The target is a VapC family toxin of a type II toxin-antitoxin system, from an unclassified Brachybacterium, and may be just one domain of the protein: MMDLLLDTHVIFWMMASPDELSPSTRSVLEDPSSSLWASSASAFEVSQKVRLGKWPQAAPLAWAWTERLHDYGIEDVPLTAQDMAAAGSMNWHHRDPFDRMLCAQAARRGLTLVSADEVFQEVPGLRCMTP

The starting design is a 94-residue minibinder: MPLTLEEAKEKMAELYRKYIGDSPEAGDLFVNFIENTARVKGITIAEFGKEFIVENKRFAEENNPNLAKLLKDLAELLEQVDPEDDRRDLERRR

In silico complex, binder last:
Amino acid sequence: MMDLLLDTHVIFWMMASPDELSPSTRSVLEDPSSSLWASSASAFEVSQKVRLGKWPQAAPLAWAWTERLHDYGIEDVPLTAQDMAAAGSMNWHHRDPFDRMLCAQAARRGLTLVSADEVFQEVPGLRCMTP
Amino acid sequence: MPLTLEEAKEKMAELYRKYIGDSPEAGDLFVNFIENTARVKGITIAEFGKEFIVENKRFAEENNPNLAKLLKDLAELLEQVDPEDDRRDLERRR
């Protein structure tokens, strides 16, 4: 049983390009015993990139975020003030606020972050899984 | 004059490129999104397409004219899909 926090691109790949995920990752994500989570930060990130024209391929996810998560058995993780404070204050030089929010949410809740971005490996104690 | 499922998928990709994102990749990924979500839900592509339209119609009409146009043309397209071809595709995916 794994408790997985999915970054925004992993969520998109599950829906539109599952072959971008390794076979072992696809197996874990499809396992009914896995608990899948998505951050409210990802809802903002996808919606903003779609609005700015930077990611038109992801528009169906942005338009119906809650429905898409439900269809794929993904639970939403709301951003709390404590999450935001931890993200803002963590001793990590990486500046991307979405990455800091994801990291804080995963660390505070004991979730394994699923992301292709190697920068998360810099965070001591953060459990990471490559997609 | 029903469309085969493959013809419908080509037209769905064209509709997406027309209104939302004019690249071959964007249209193909939209079709993949429709197919994959229908598969996960255990329903036909036309059935999920209709759900997608219902889910987005109010937002589109109030806030996104290009999405509203896509949904309108998609609704017409889905009425033309051969339901036997769509059902056979669902059965193959089980």

The site is mostly helical. The target offers a nonpolar stretch at Pro60 and Trp63, a charged group of Glu67, Arg68 and Asp71 beside Tyr72, and a neighbouring segment running from Phe12 to Pro18. The binder lays its second helix across these features, with support from the other helices around it.

All structures here are computed, and each effect comes from a prediction model's assessment of the interface, with nothing measured. Each design mutates the best binder so far, the template, and is compared with it.

## Design 1: positions 2 and 60

With arginine in place of Pro2 and glycine in place of Ala60, the binder is more likely to bind, by the model. Both are loop positions with no lasting target contact before or after. Binder Phe52 newly meets target Pro60, but the contacts don't reveal how either mutation helps. This becomes the template.

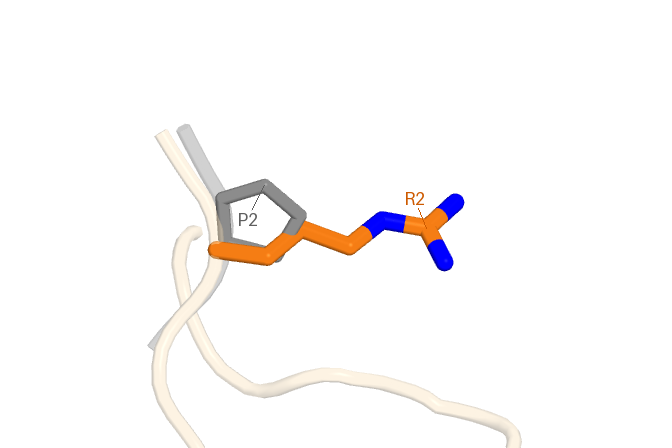
Arginine in place of binder Pro2, with the old side chain gray and the new one orange; target residues, blue in the close-ups, are too distant to appear here. Dashes in these pictures mark polar contacts in a single prediction; the text counts only contacts that most of the models share.

## Design 2: position 55

Lysine in place of Glu55 makes predicted binding less likely. The glutamate, on the binder's third helix, forms a salt bridge with target Arg68. Lysine still touches target Glu67 but cannot pair with an arginine, and that lost partnership probably explains the decline. The template keeps its glutamate.

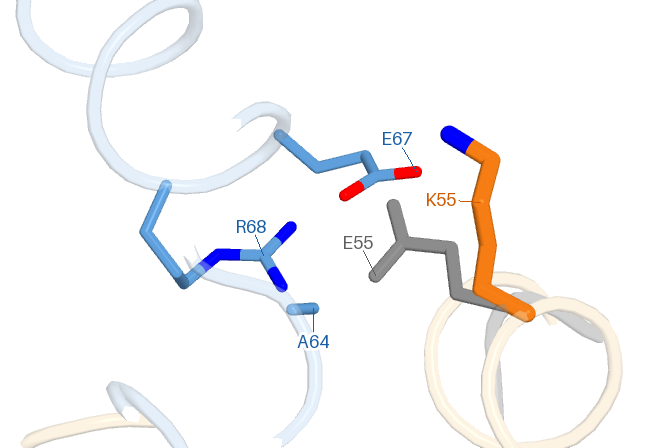
Lysine in place of binder Glu55, with target Ala64, Glu67 and Arg68.

## Design 3: positions 25 and 30

Phenylalanine in place of Glu25 and tyrosine in place of Phe30, both on the second helix, leave the binder less likely to bind, by the model. Position 25 gives up a faint touch on target Gln57. The tyrosine still lies against target Pro60, but binder Phe52 no longer does. The added hydroxyl may disturb this nonpolar cluster, though either mutation could be responsible. Neither is kept.

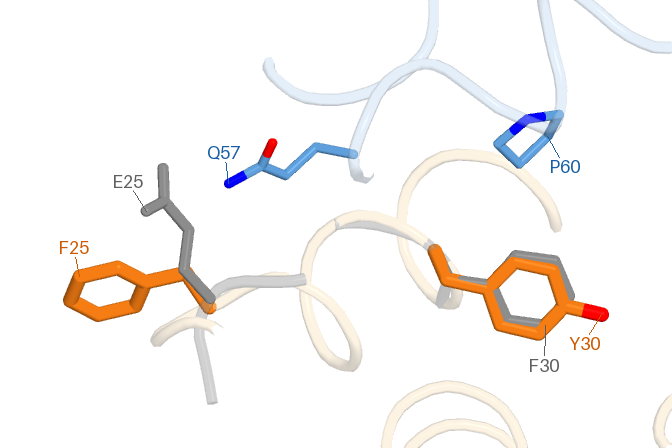
Phenylalanine and tyrosine in place of binder Glu25 and Phe30, with target Gln57 and Pro60.

## Design 4: position 56

The model finds binding more likely with serine in place of Asn56. This third-helix residue goes from grazing target Trp63 and Ala64 to grazing only the tryptophan. Elsewhere, binder Phe33 reaches target Ala16, binder Arg58 pairs with target Glu67, and binder Glu55 is no longer near the like charge of target Asp71. A smaller side chain may let the surfaces settle together better. Ser56 joins the template.

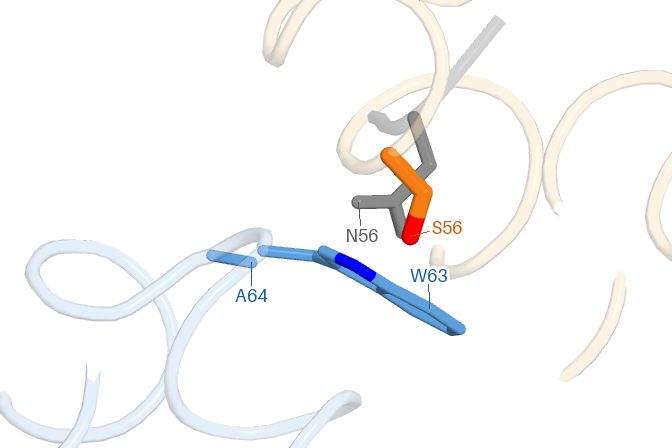
Serine in place of binder Asn56, with target Trp63 and Ala64.

## Design 5: positions 32 and 52

Serine in place of Asn32, together with lysine in place of Phe52, gives a design the model considers far less likely to bind. The serine preserves a hydrogen bond to the backbone of target Ala16 but loses the packing there. The lysine stays against target Pro60 and bonds to its backbone, yet abandons target Trp63 and brings positive charge near target Arg68. Charge in this nonpolar spot is the likelier cause, though it isn't tested alone. The template stands.

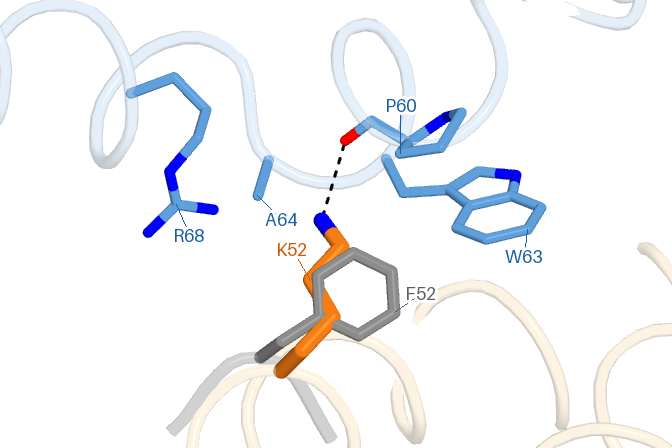
Lysine in place of binder Phe52, with target Pro60, Trp63, Ala64 and Arg68.

## Design 6: position 33

With tryptophan in place of Phe33, binding becomes less likely, by the model. From the second helix, the phenylalanine spans target Ala16, Pro60 and Arg68, and tryptophan adds target Met15. However, binder Asn32 loses its packing against target Ala16, and binder Arg58 loses its salt bridge. The larger ring perhaps displaces its neighbours, so touching more need not mean fitting better. Phe33 stays.

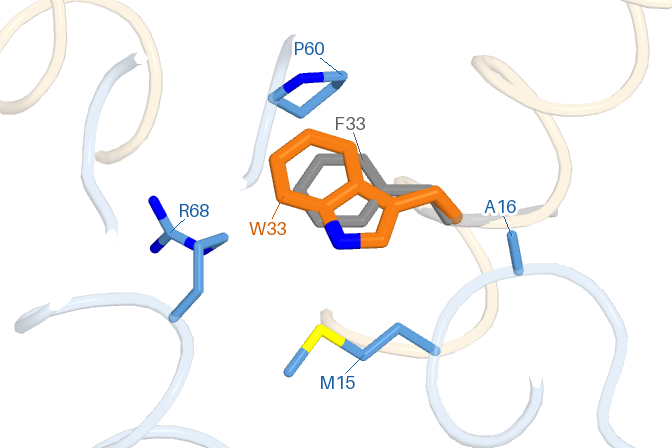
Tryptophan in place of binder Phe33, with target Met15, Ala16, Pro60 and Arg68.

## Design 7: positions 40 and 59

Isoleucine in place of Val40 and tyrosine in place of Phe59 leave the predicted likelihood of binding about the same. Position 40, on the second helix, still rests on target Tyr72, and the loop ring at 59 still meets target Trp63. Both mutations largely preserve the original chemistry, and neither is adopted.

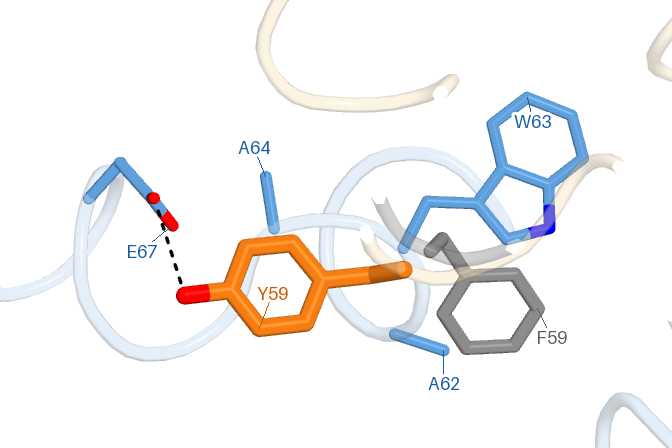
Tyrosine in place of binder Phe59, with target Ala62, Trp63, Ala64 and Glu67.

## Design 8: position 36

A binder with tryptophan in place of Asn36 is less likely to bind, by the model. This second-helix asparagine touches target Pro18 and hydrogen-bonds to the backbone of target Met15. Tryptophan keeps the proline contact, bonds to the backbone of target Met14 instead, and reaches target Tyr72. Nothing in those contacts clearly explains the loss, though the double ring may be too bulky. It is dropped.

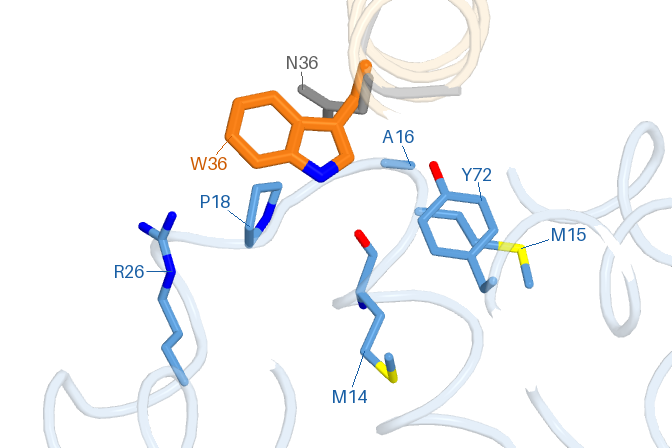
Tryptophan in place of binder Asn36, with target Met14, Met15, Pro18 and Tyr72 among the residues drawn.

## Design 9: position 51

Lysine in place of Glu51 is about as likely to bind as the template, by the model. Neither side chain makes a lasting target contact from this spot on the third helix, which presumably lets it tolerate a charge reversal. The template is unchanged.

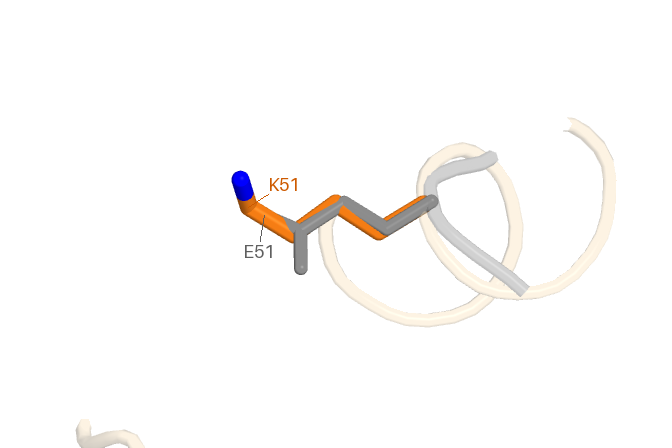
Lysine in place of binder Glu51, with no target residue near enough to draw.

## Design 10: positions 52 and 55

Valine in place of Phe52 and aspartate in place of Glu55 make little difference to the modelled chance of binding. Valine loses target Pro60 and only brushes target Trp63, but binder Phe30 and Ser56 now lean on that tryptophan, possibly compensating. Aspartate holds the salt bridge to target Arg68, although it sits near negatively charged target Glu67. Neither mutation carries forward.

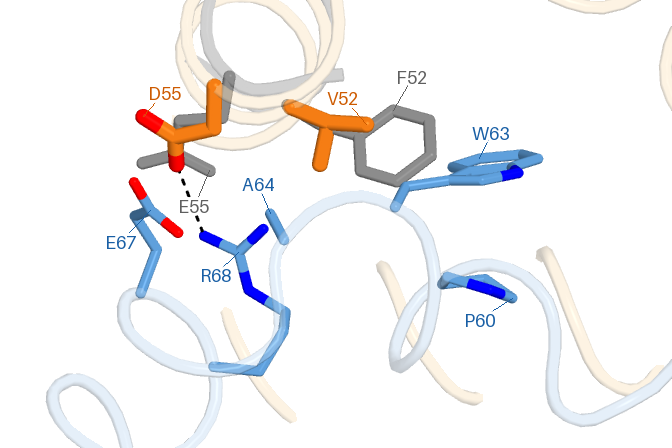
Valine and aspartate in place of binder Phe52 and Glu55, with target Pro60, Trp63, Glu67 and Arg68.

## Design 11: positions 58 and 67

Glutamate in place of Arg58 and alanine in place of Leu67 make the binder more likely to bind, by the model. Loop position 58 loses its salt bridge with target Glu67, so that pairing appears dispensable. Alanine, on the fourth helix, still contacts target Trp63, which gains binder Ser56 as a close neighbour and loses binder Tyr16. Less bulk may seat the tryptophan better, but the mutations can't be credited separately. Both enter the template.

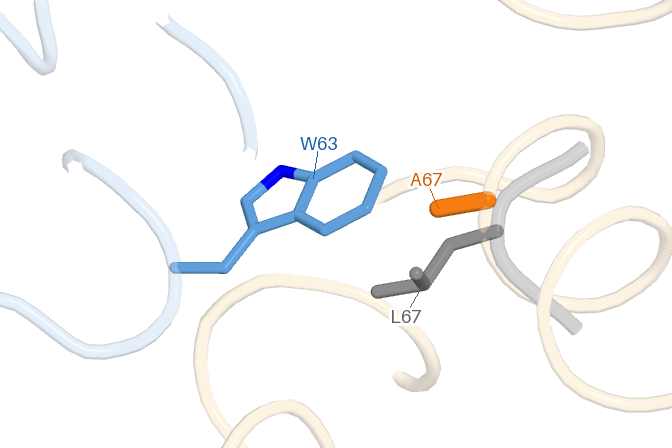
Alanine in place of binder Leu67, with target Trp63.

## Design 12: position 55

With aspartate in place of Glu55, this time alone, the model sees binding as about equally likely. The shorter acid again pairs with target Arg68 while lying close to the like charge of target Glu67. Either length apparently serves, and the template retains glutamate.

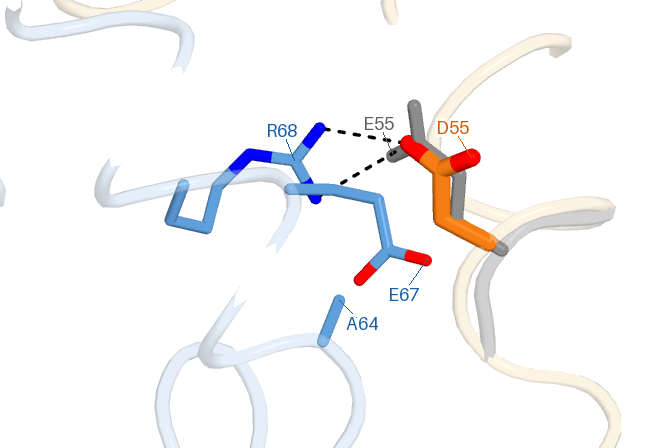
Aspartate in place of binder Glu55, with target Ala64, Glu67 and Arg68.

## Design 13: positions 67 and 70

Arginine in place of Ala67 and valine in place of Leu70 lower the predicted likelihood of binding. Both fourth-helix positions still touch target Trp63, but binder Phe59 loses it, while binder Ile20 picks up target Pro56. A long, charged arginine may crowd the tryptophan's pocket, or the shorter valine may line it less well. The pair is discarded.

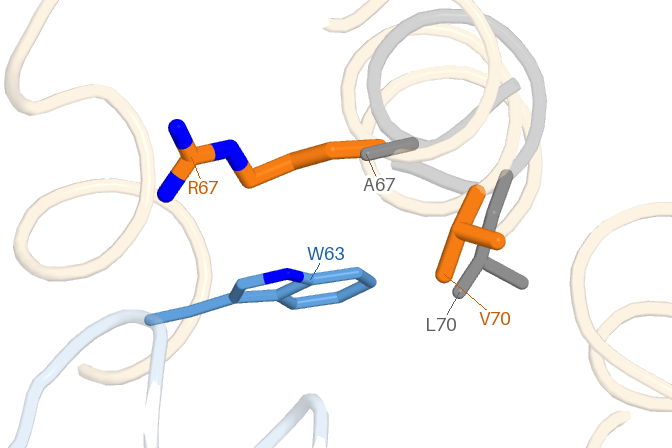
Arginine and valine in place of binder Ala67 and Leu70, with target Trp63.

## Design 14: positions 52 and 55

Given histidine in place of Phe52 and glutamine in place of Glu55, the design is far less likely to bind, by the model. Histidine leaves target Pro60 and Trp63 and merely skims target Glu67 and Arg68. Glutamine has no lasting target contact, and binder Ser56 also comes off the tryptophan. Losing nonpolar packing and the salt bridge together plausibly accounts for so large a drop. The template stays.

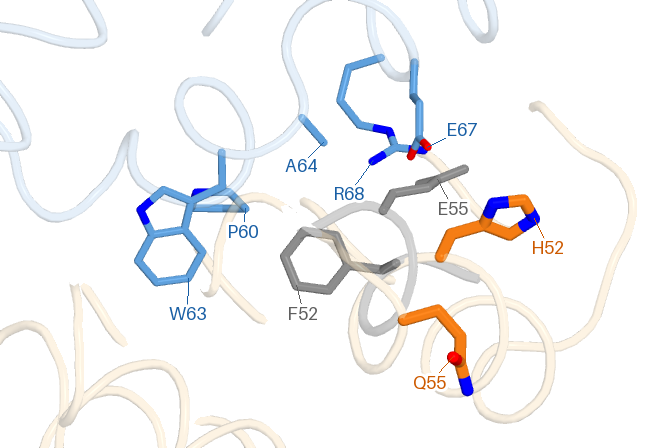
Histidine and glutamine in place of binder Phe52 and Glu55, with target Pro60, Trp63, Glu67 and Arg68.

## Design 15: positions 26 and 40

The model rates binding less likely with lysine in place of Ala26 and aspartate in place of Val40, both on the second helix. Lysine turns a glancing contact with target Gln57 into fuller contact with it and target Pro56. Aspartate gives up valine's snug fit against target Tyr72 and only grazes that ring and target Asp71. An acid seems ill suited there, though the lysine may contribute too. Neither is retained.

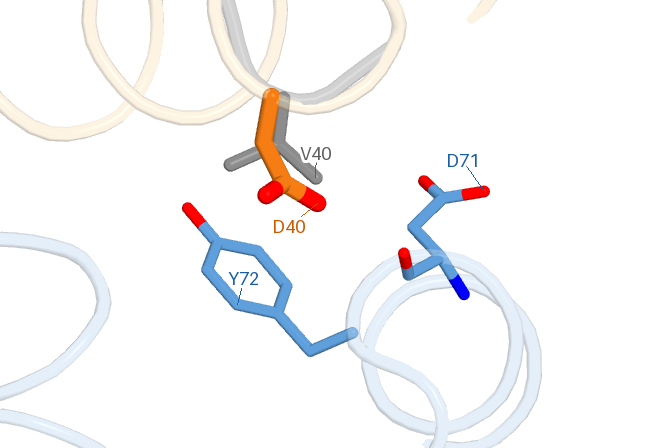
Aspartate in place of binder Val40, with target Asp71 and Tyr72.

## Design 16: positions 2 and 89

Proline in place of Arg2 and asparagine in place of Asp89 leave binding about as likely as before, by the model. Neither the loop position nor the fifth-helix one engages the target. Restoring the proline at no evident cost hints that binder Gly60 mattered more in the first design, although the accompanying mutation leaves that uncertain. The template keeps Arg2 and Asp89.

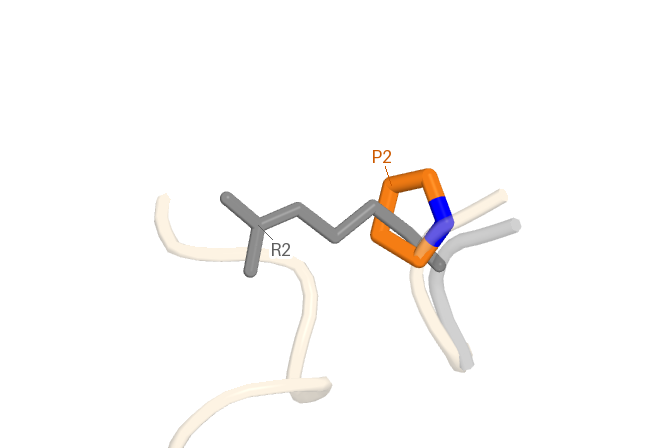
Proline in place of binder Arg2, with no target residue in range.

## Design 17: positions 48 and 55

For methionine in place of Phe48 and asparagine in place of Glu55, the predicted chance of binding is essentially unchanged. Both third-helix positions face target Arg68. Methionine touches it only lightly where the ring lay against it, and asparagine replaces the salt bridge with a hydrogen bond. A neutral partner for the arginine thus seems adequate, provided it makes contact. The template is left as it is.

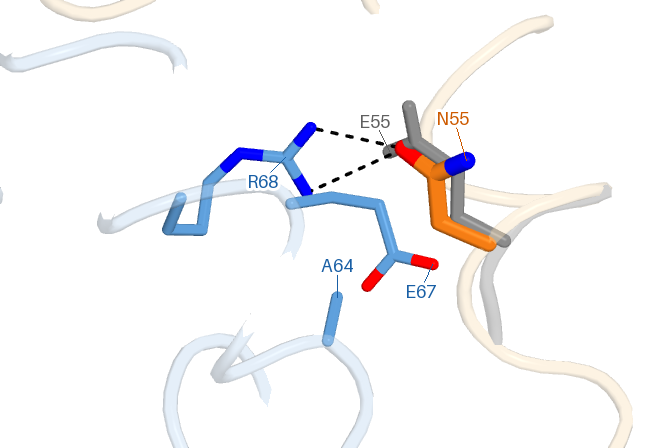
Asparagine in place of binder Glu55, with target Ala64, Glu67 and Arg68.

## Design 18: position 36

Tyrosine in place of Asn36 is neither clearly more nor less likely to bind, by the model. It trades the hydrogen bond to the backbone of target Met15 for packing against target Ala16 and Pro18. The exchange looks roughly even, and suggests that tryptophan's earlier trouble wasn't simply from being aromatic. Asn36 remains.

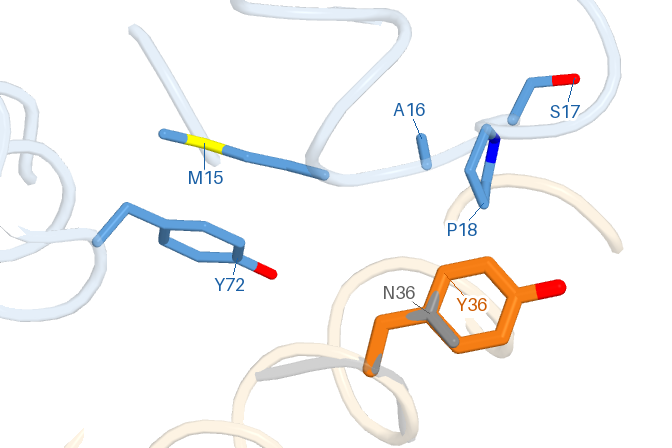
Tyrosine in place of binder Asn36, with target Met15, Ala16, Ser17, Pro18 and Tyr72.

## Design 19: position 30

Leucine in place of Phe30 makes the design less likely to bind, by the model. Leucine still meets target Pro60, and binder Phe33 gains target Leu61, so the contacts don't explain the decline. A flat ring may cover the proline better than a branched chain can. The template keeps its phenylalanine.

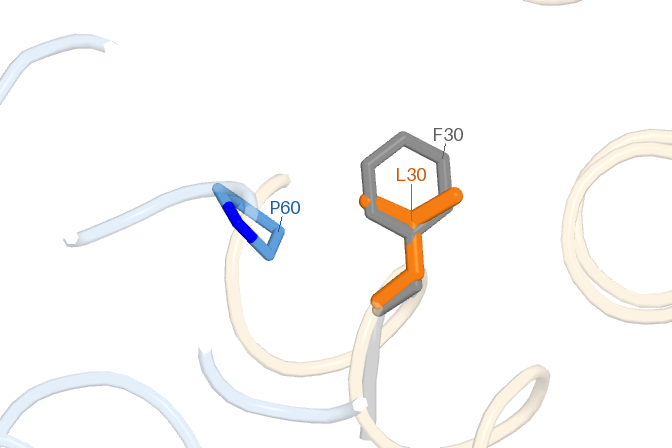
Leucine in place of binder Phe30, with target Pro60.

## The resulting binder

The best overall is design 11: MRLTLEEAKEKMAELYRKYIGDSPEAGDLFVNFIENTARVKGITIAEFGKEFIVESKEFGEENNPNAAKLLKDLAELLEQVDPEDDRRDLERRR

It differs from the start by Arg2, Ser56, Glu58, Gly60 and Ala67. By the model it is far more likely to bind than the starting design, and its predicted interface is a confident one.

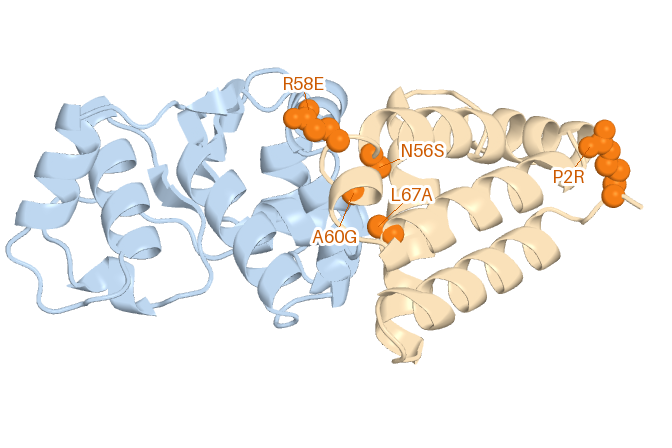
The whole final complex, with the target pale blue, the binder pale orange and side chains that differ from the start as orange spheres.

## What the target wants

The predictions favor a nonpolar surface around target Pro60 and Trp63. Binder Tyr16, Phe30, Phe33 and Phe52 surround the proline, while binder Ile20, Phe52, Phe59 and Leu70 line the tryptophan, with small side chains preferred at 56 and probably 67. Phenylalanine is the best option tried at 30 and 33. Position 52 accepts valine, but both designs with a polar or charged residue there, each alongside another mutation, fare far worse.

Target Arg68 appears to want a partner at binder position 55, either an acid or a hydrogen-bonding asparagine, and target Tyr72 a branched nonpolar residue at binder position 40. Binder Leu29 against target Phe12 and Ala16, Thr37 bonded to target Tyr72, and Lys41 paired with target Asp71 also carry the interface, though none is varied. Binder Asn32 and Asn36 bond to the target's backbone, and tyrosine can substitute at 36.

The predictions argue against lysine at binder position 55 and tryptophan at 33 or 36, and, less conclusively, against charge at 40, 52 or 67.